Biochemist: The target is Phenylacetic acid degradation B, or possibly one domain of it: MTTQLLLRYDSFDQGAHDSHAEDRANAGLTQLQMWREGTGTRWVLFDVNDVARAKAWVDKETGLGHGPAASHMLETA

The starting design is a 92-residue minibinder: SRARIALLANRLARRLAEAGDVRGVARVARALLEAGYSSLHVDHMVDRADKSGPDDEKIEFFRELRDHLAGDPAATKLIKYITRAIRRLEAQ

Co-folded model of the target and the binder:
């Protein structure tokens, strides 16, 4: 059984995302895939190695003003 | 590239925060903002500084940053975080 995190961003800054790569790794996130939807929506899928740290990371991003518009913690069925 | 420079700056800021060097973190944040990077590149530096170093240096950094970001609508939530952090630190 493995855990993934699926995020939707309705506004996305690639440079800022790239600059935070080490912070995400420290939260136990490994990026698996990224998709564009329409002109502004970005979906990102992560493998999750630490659920508590991943949730804390999403909350921190949200508190700092650039968190995802949707967050789905998923488990393999 | 700009993304690589911001990544290395965030790495440096993390190392400086781990050493308790809040003024070092402030210098890195200032350099990015002066080079035209958005507040989105420095928000984690605020979080790191808040968790490290002397309170007077944190207040100094947060006040300077808030002044720099004044009037930037993209920084509204970061300014709110900083304002709360200053109040918390001053109340101790």

Where is the site?

Structural biologist: It covers two helical stretches of the target, Gly15 to Asn26 and Lys60 to Leu64, plus loop residues Asp13, Gly65 and His66. Every structure here is modelled, so every binding effect is a prediction rather than a measurement. Each variant is compared with the parent, the best design so far. That is initially the starting design, which has no reliable docked position.

Biochemist: Might Asn10 to Gln, in the binder's helix 1, bind more poorly?

Structural biologist: No, predicted binding is similar. The longer amide leaves the docking uncertain, and the parent stays.

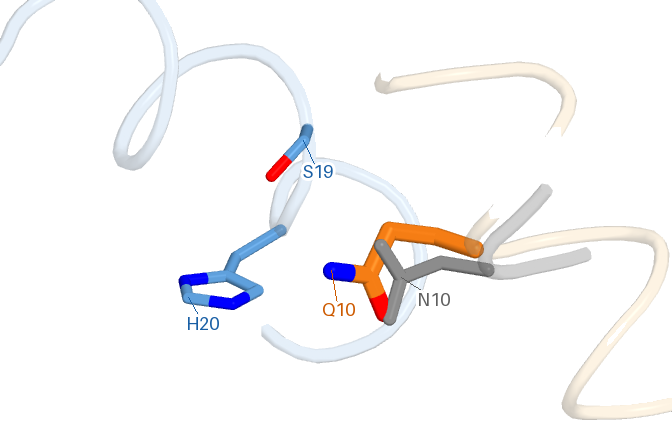
Asn10 to Gln near target Ser19 and His20, with the old side chain gray, the new one orange and target residues blue. These views use one predicted model apiece and draw its polar contacts as dashes; the text goes by what most predictions agree on, which may be fewer bonds.

Biochemist: Do Ala6 to Leu, His41 to Gln and Asp43 to Ile together strengthen or weaken the complex?

Structural biologist: They are predicted to weaken it. These mutations span helices 1 and 3, and with neither design docking convincingly, I can't single one out.

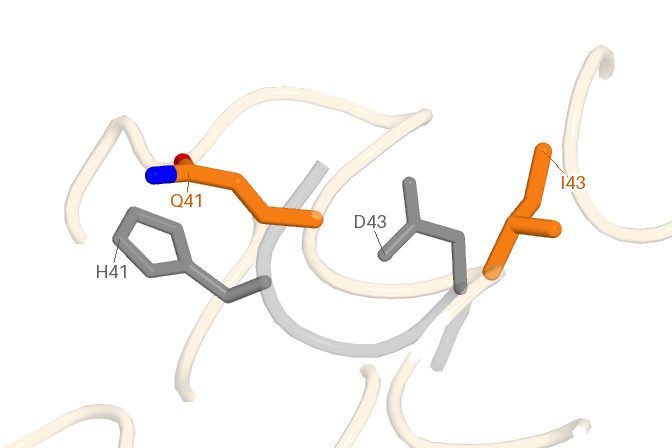
Asp43 to Ile and His41 to Gln, with the old binder laid onto the new pose and no target residue close enough to draw.

Biochemist: What is the expected effect of Leu7 to Phe?

Structural biologist: Essentially none on predicted binding. An aromatic ring here in helix 1 doesn't settle the binder onto the target, so the parent stays.

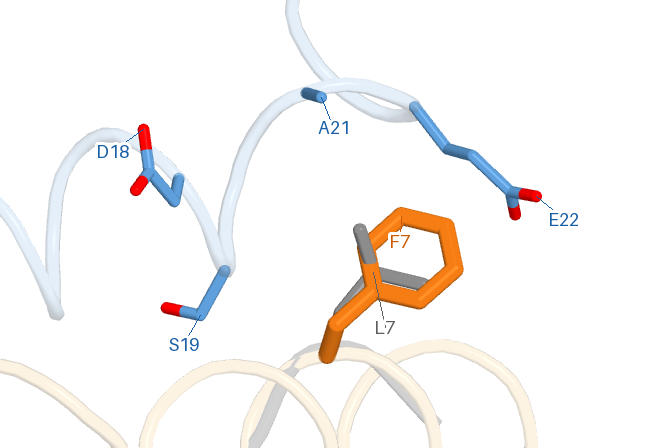
Leu7 to Phe with target Asp18, Ser19, Ala21 and Glu22.

Biochemist: Might His41 to Met, in helix 3, bind more poorly?

Structural biologist: Yes, poorer binding is expected. A polar ring becomes a flexible hydrophobic chain, but there are no dependable contacts to explain the decline.

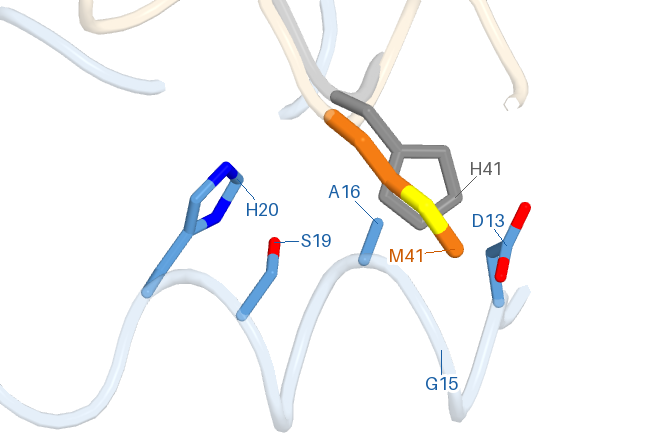
His41 to Met with target Gly15, Ala16, Ser19 and His20.

Biochemist: Does Leu78 to Tyr, in helix 5, strengthen or weaken the complex?

Structural biologist: It weakens it in the prediction. Tyrosine is bulkier and more polar, but the placement remains too uncertain to say why that matters.

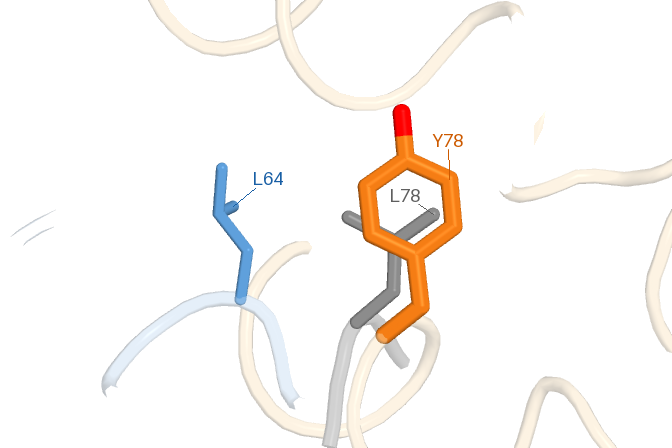
Leu78 to Tyr with target Leu64.

Biochemist: What should Ala6 to Lys, Asn10 to Asp and Asp43 to Tyr do together?

Structural biologist: They are expected to diminish binding. Helix 1 gains two charges and helix 3 an aromatic ring, still without credible docking. Their effects can't be separated.

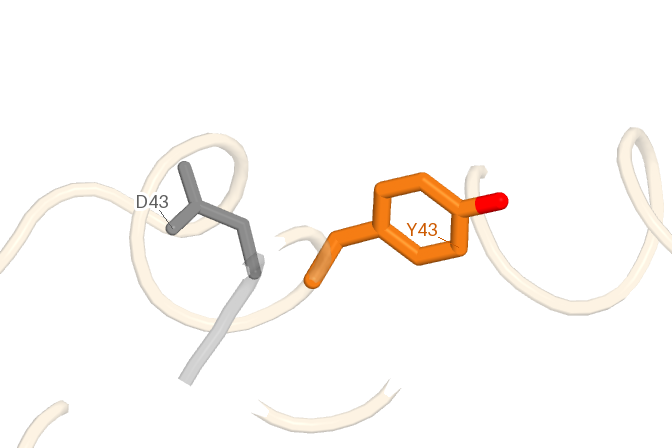
Asp43 to Tyr, with the old binder laid onto the new pose and no target residue close enough to draw.

Biochemist: Might Asp43 to Ser alone bind more poorly?

Structural biologist: No, it should bind better, and the model now settles on a pose. Ser43, in helix 3, hydrogen-bonds to target His66 and rests against Leu64. I infer that a small, neutral hydroxyl suits this partly hydrophobic spot better than a carboxylate. This becomes the parent.

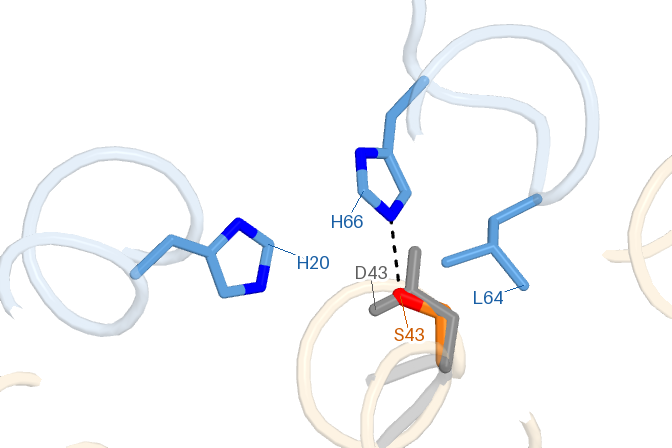
Asp43 to Ser with target His20, Leu64 and His66.

Biochemist: Does Leu7 to Glu strengthen or weaken that complex?

Structural biologist: It is predicted to weaken it. Leu7 grazes target Asp18, Ser19, Ala21 and Glu22, whereas with glutamate the docking becomes uncertain. The two nearby target acids plausibly repel the new charge.

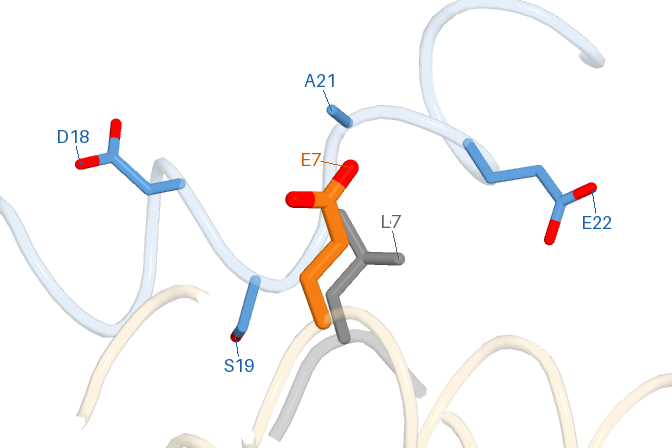
Leu7 to Glu with target Asp18, Ser19, Ala21 and Glu22.

Biochemist: And the expected effect of Leu7 to Tyr?

Structural biologist: Much weaker predicted binding. Leucine's light contacts again give way to an unreliable pose. Bulk or the hydroxyl could be responsible, though phenylalanine makes little difference in the starting design. The contacts don't decide it.

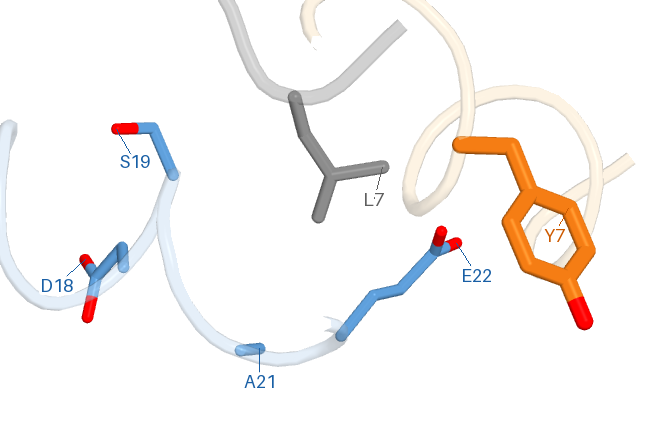
Leu7 to Tyr, with the variant laid onto the earlier design's pose beside target Asp18, Ser19, Ala21 and Glu22.

Biochemist: Might Arg48 to Tyr, in helix 3, bind more poorly?

Structural biologist: No, better binding is expected. Arginine's salt bridge to target Asp23 gives way to a tyrosine that both hydrogen-bonds to it and packs against it. Binder Lys51 also stops sitting close to the like charge of target Lys60. Either change could help. This is the new parent.

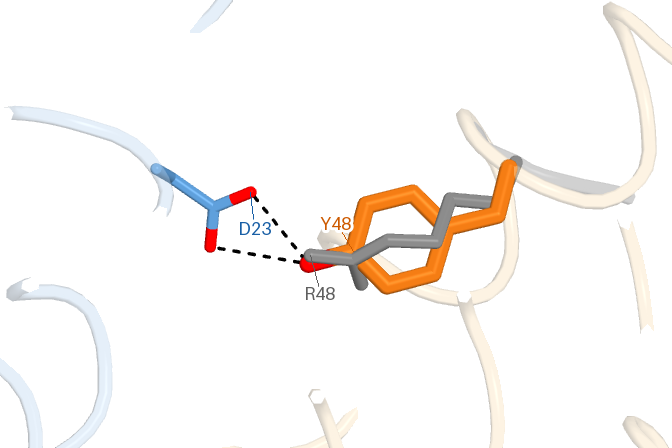
Arg48 to Tyr with target Asp23.

Biochemist: Does His41 to Met strengthen or weaken the complex on this parent?

Structural biologist: Here it is predicted to strengthen it, and is carried forward. Methionine keeps histidine's packing against target Gly15 and Ala16 but gives up the hydrogen bond to Ser19. Binder Leu7 gains packing against target Glu22, while Ser43 loses it against Leu64. The same mutation fares worse in the starting design, so perhaps a hydrophobic chain helps only once helix 3 is seated.

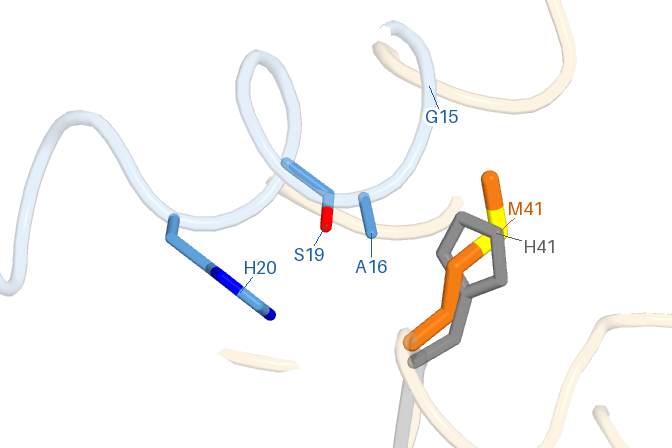
His41 to Met with target Gly15, Ala16, Ser19 and His20.

Biochemist: What is expected of His44 to Phe, also in helix 3?

Structural biologist: A large drop in predicted binding. His44 lies against target His20, Asp23, Leu64 and His66 and hydrogen-bonds to Glu61. With phenylalanine, the model no longer places the binder reliably. This largely polar pocket probably needs a ring that can hydrogen-bond.

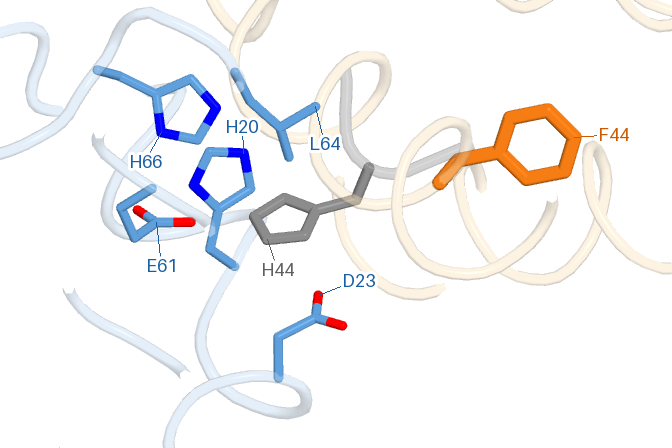
His44 to Phe, with the variant laid onto the earlier design's pose beside target His20, Asp23, Glu61, Leu64 and His66.

Biochemist: Might Leu40 to Pro, in the same helix, bind more poorly?

Structural biologist: Yes, poorer binding is expected. The backbone hydrogen bond to target His20 and the packing against His66 survive, but contact with Asp13 and Ala16 goes. Binder Ser43 regains target Leu64, apparently without compensating. Proline likely lacks leucine's reach.

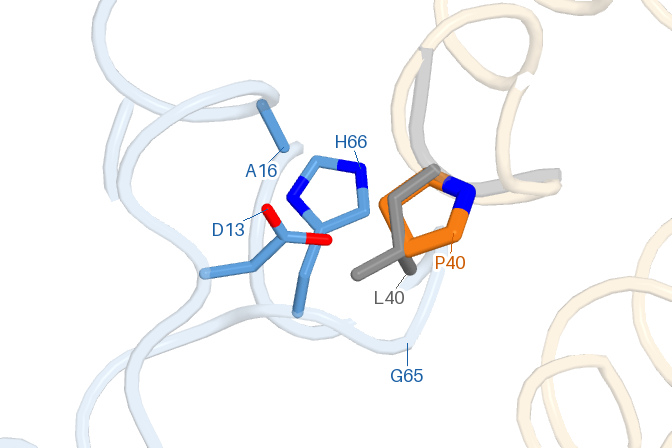
Leu40 to Pro with target Asp13, Ala16, Gly65 and His66.

Biochemist: Does Leu78 to Ala strengthen or weaken the complex?

Structural biologist: It weakens it greatly in the prediction, although both side chains only brush target Leu64. The changes lie elsewhere: binder Leu7 loses packing against target Glu22, Leu40 against Ala16, and Tyr81 loses its hydrogen bond to Lys60. Binder Asn10 gains one to the backbone of target Ser19. Since tyrosine also fares worse in the starting design, I suspect leucine is the right size to brace the binder's helices.

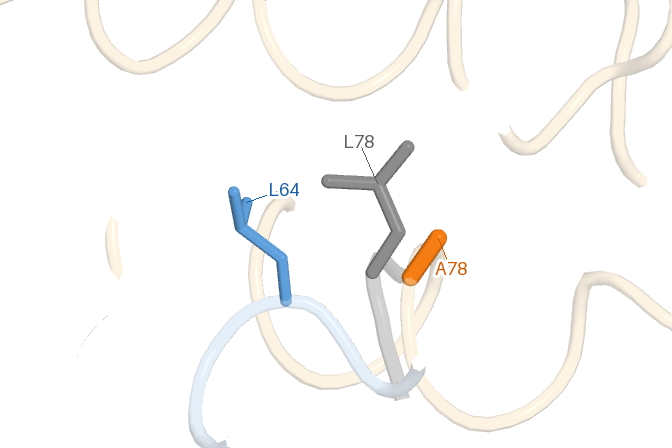
Leu78 to Ala with target Leu64.

Biochemist: What is the expected effect of Arg14 to Tyr, in helix 1?

Structural biologist: Sharply diminished predicted binding. Arginine forms salt bridges with target Glu22 and Asp23, while tyrosine makes no lasting contact. Binder Tyr81 also loses its hold on target Lys60 and Gly63. The acidic pair seems to need a positive partner here.

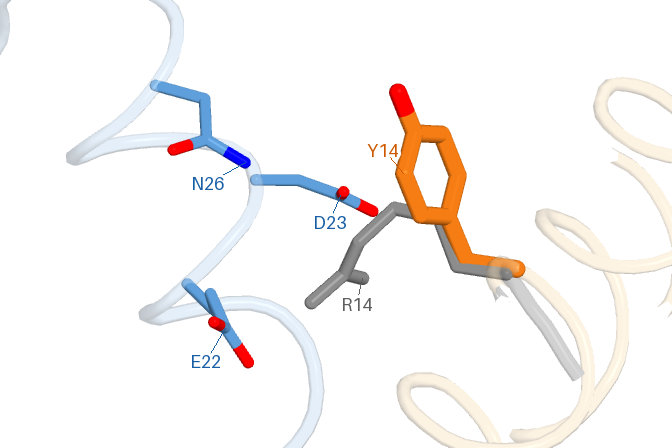
Arg14 to Tyr with target Glu22, Asp23 and Asn26.

Biochemist: Might Leu7 to Phe, Tyr37 to Phe and Lys77 to Gln together bind more poorly?

Structural biologist: No, they should bind better, and all are kept. Phe7 retains packing against target Ser19 and Glu22 and adds Ala21, while binder Arg14 gains packing against Glu22. Loop position 37 has no persistent target contact either way, and position 77, in helix 5, stays against target Gly65. The ring's broader coverage may help, but no mutation is tested alone on this parent, so none earns individual credit.

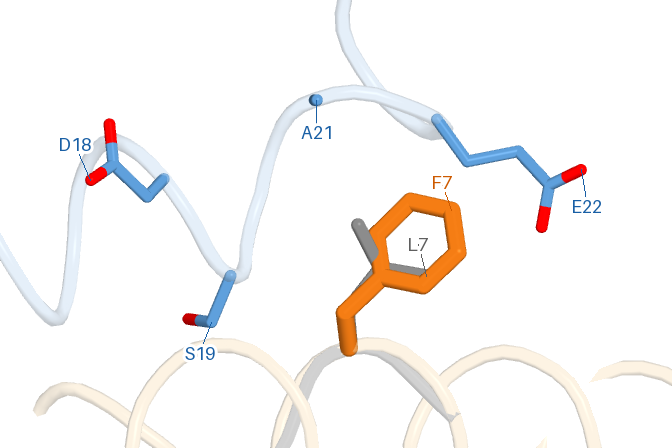
Leu7 to Phe with target Asp18, Ser19, Ala21 and Glu22.

Biochemist: Which design is best overall?

Structural biologist: That last variant, carrying Phe7, Phe37, Met41, Ser43, Tyr48 and Gln77. Its predicted binding is far better than the starting design's, and its interface is modelled with confidence: SRARIAFLANRLARRLAEAGDVRGVARVARALLEAGFSSLMVSHMVDYADKSGPDDEKIEFFRELRDHLAGDPAATQLIKYITRAIRRLEAQ

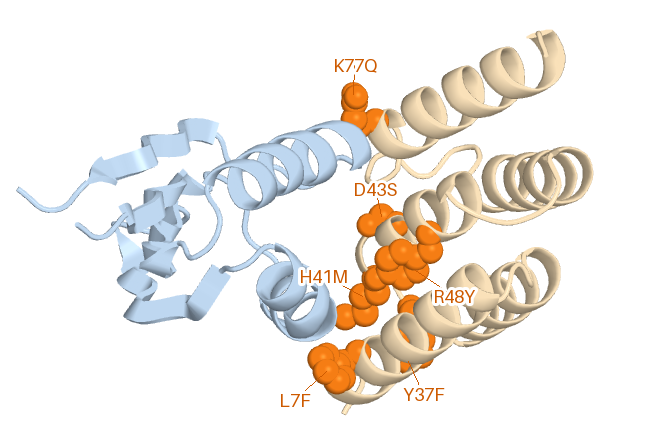
The whole final complex, with the target pale blue, the binder pale orange and side chains that differ from the start as orange spheres.

Biochemist: So what does this target want from a binder?

Structural biologist: In helix 1, the predictions favor positive charge facing the target's acids: Arg14 pairs with Glu22 and Asp23, and Arg11 with Glu22. Position 7 suits leucine or phenylalanine.

In helix 3, they favor hydrophobic Leu40 and Met41 over target Ala16, a small hydroxyl at 43 for His66, histidine at 44 for His20 and Glu61, and tyrosine at 48 for Asp23. Binder Asp47 pairs with target Lys60, though it is never varied.

In helix 5, Tyr81 contacts target Lys60, Gly63 and Leu64, with Leu78 apparently providing support.

The predictions argue against glutamate or tyrosine at 7, tyrosine at 14, proline at 40, aspartate at 43, phenylalanine at 44, and alanine or tyrosine at 78.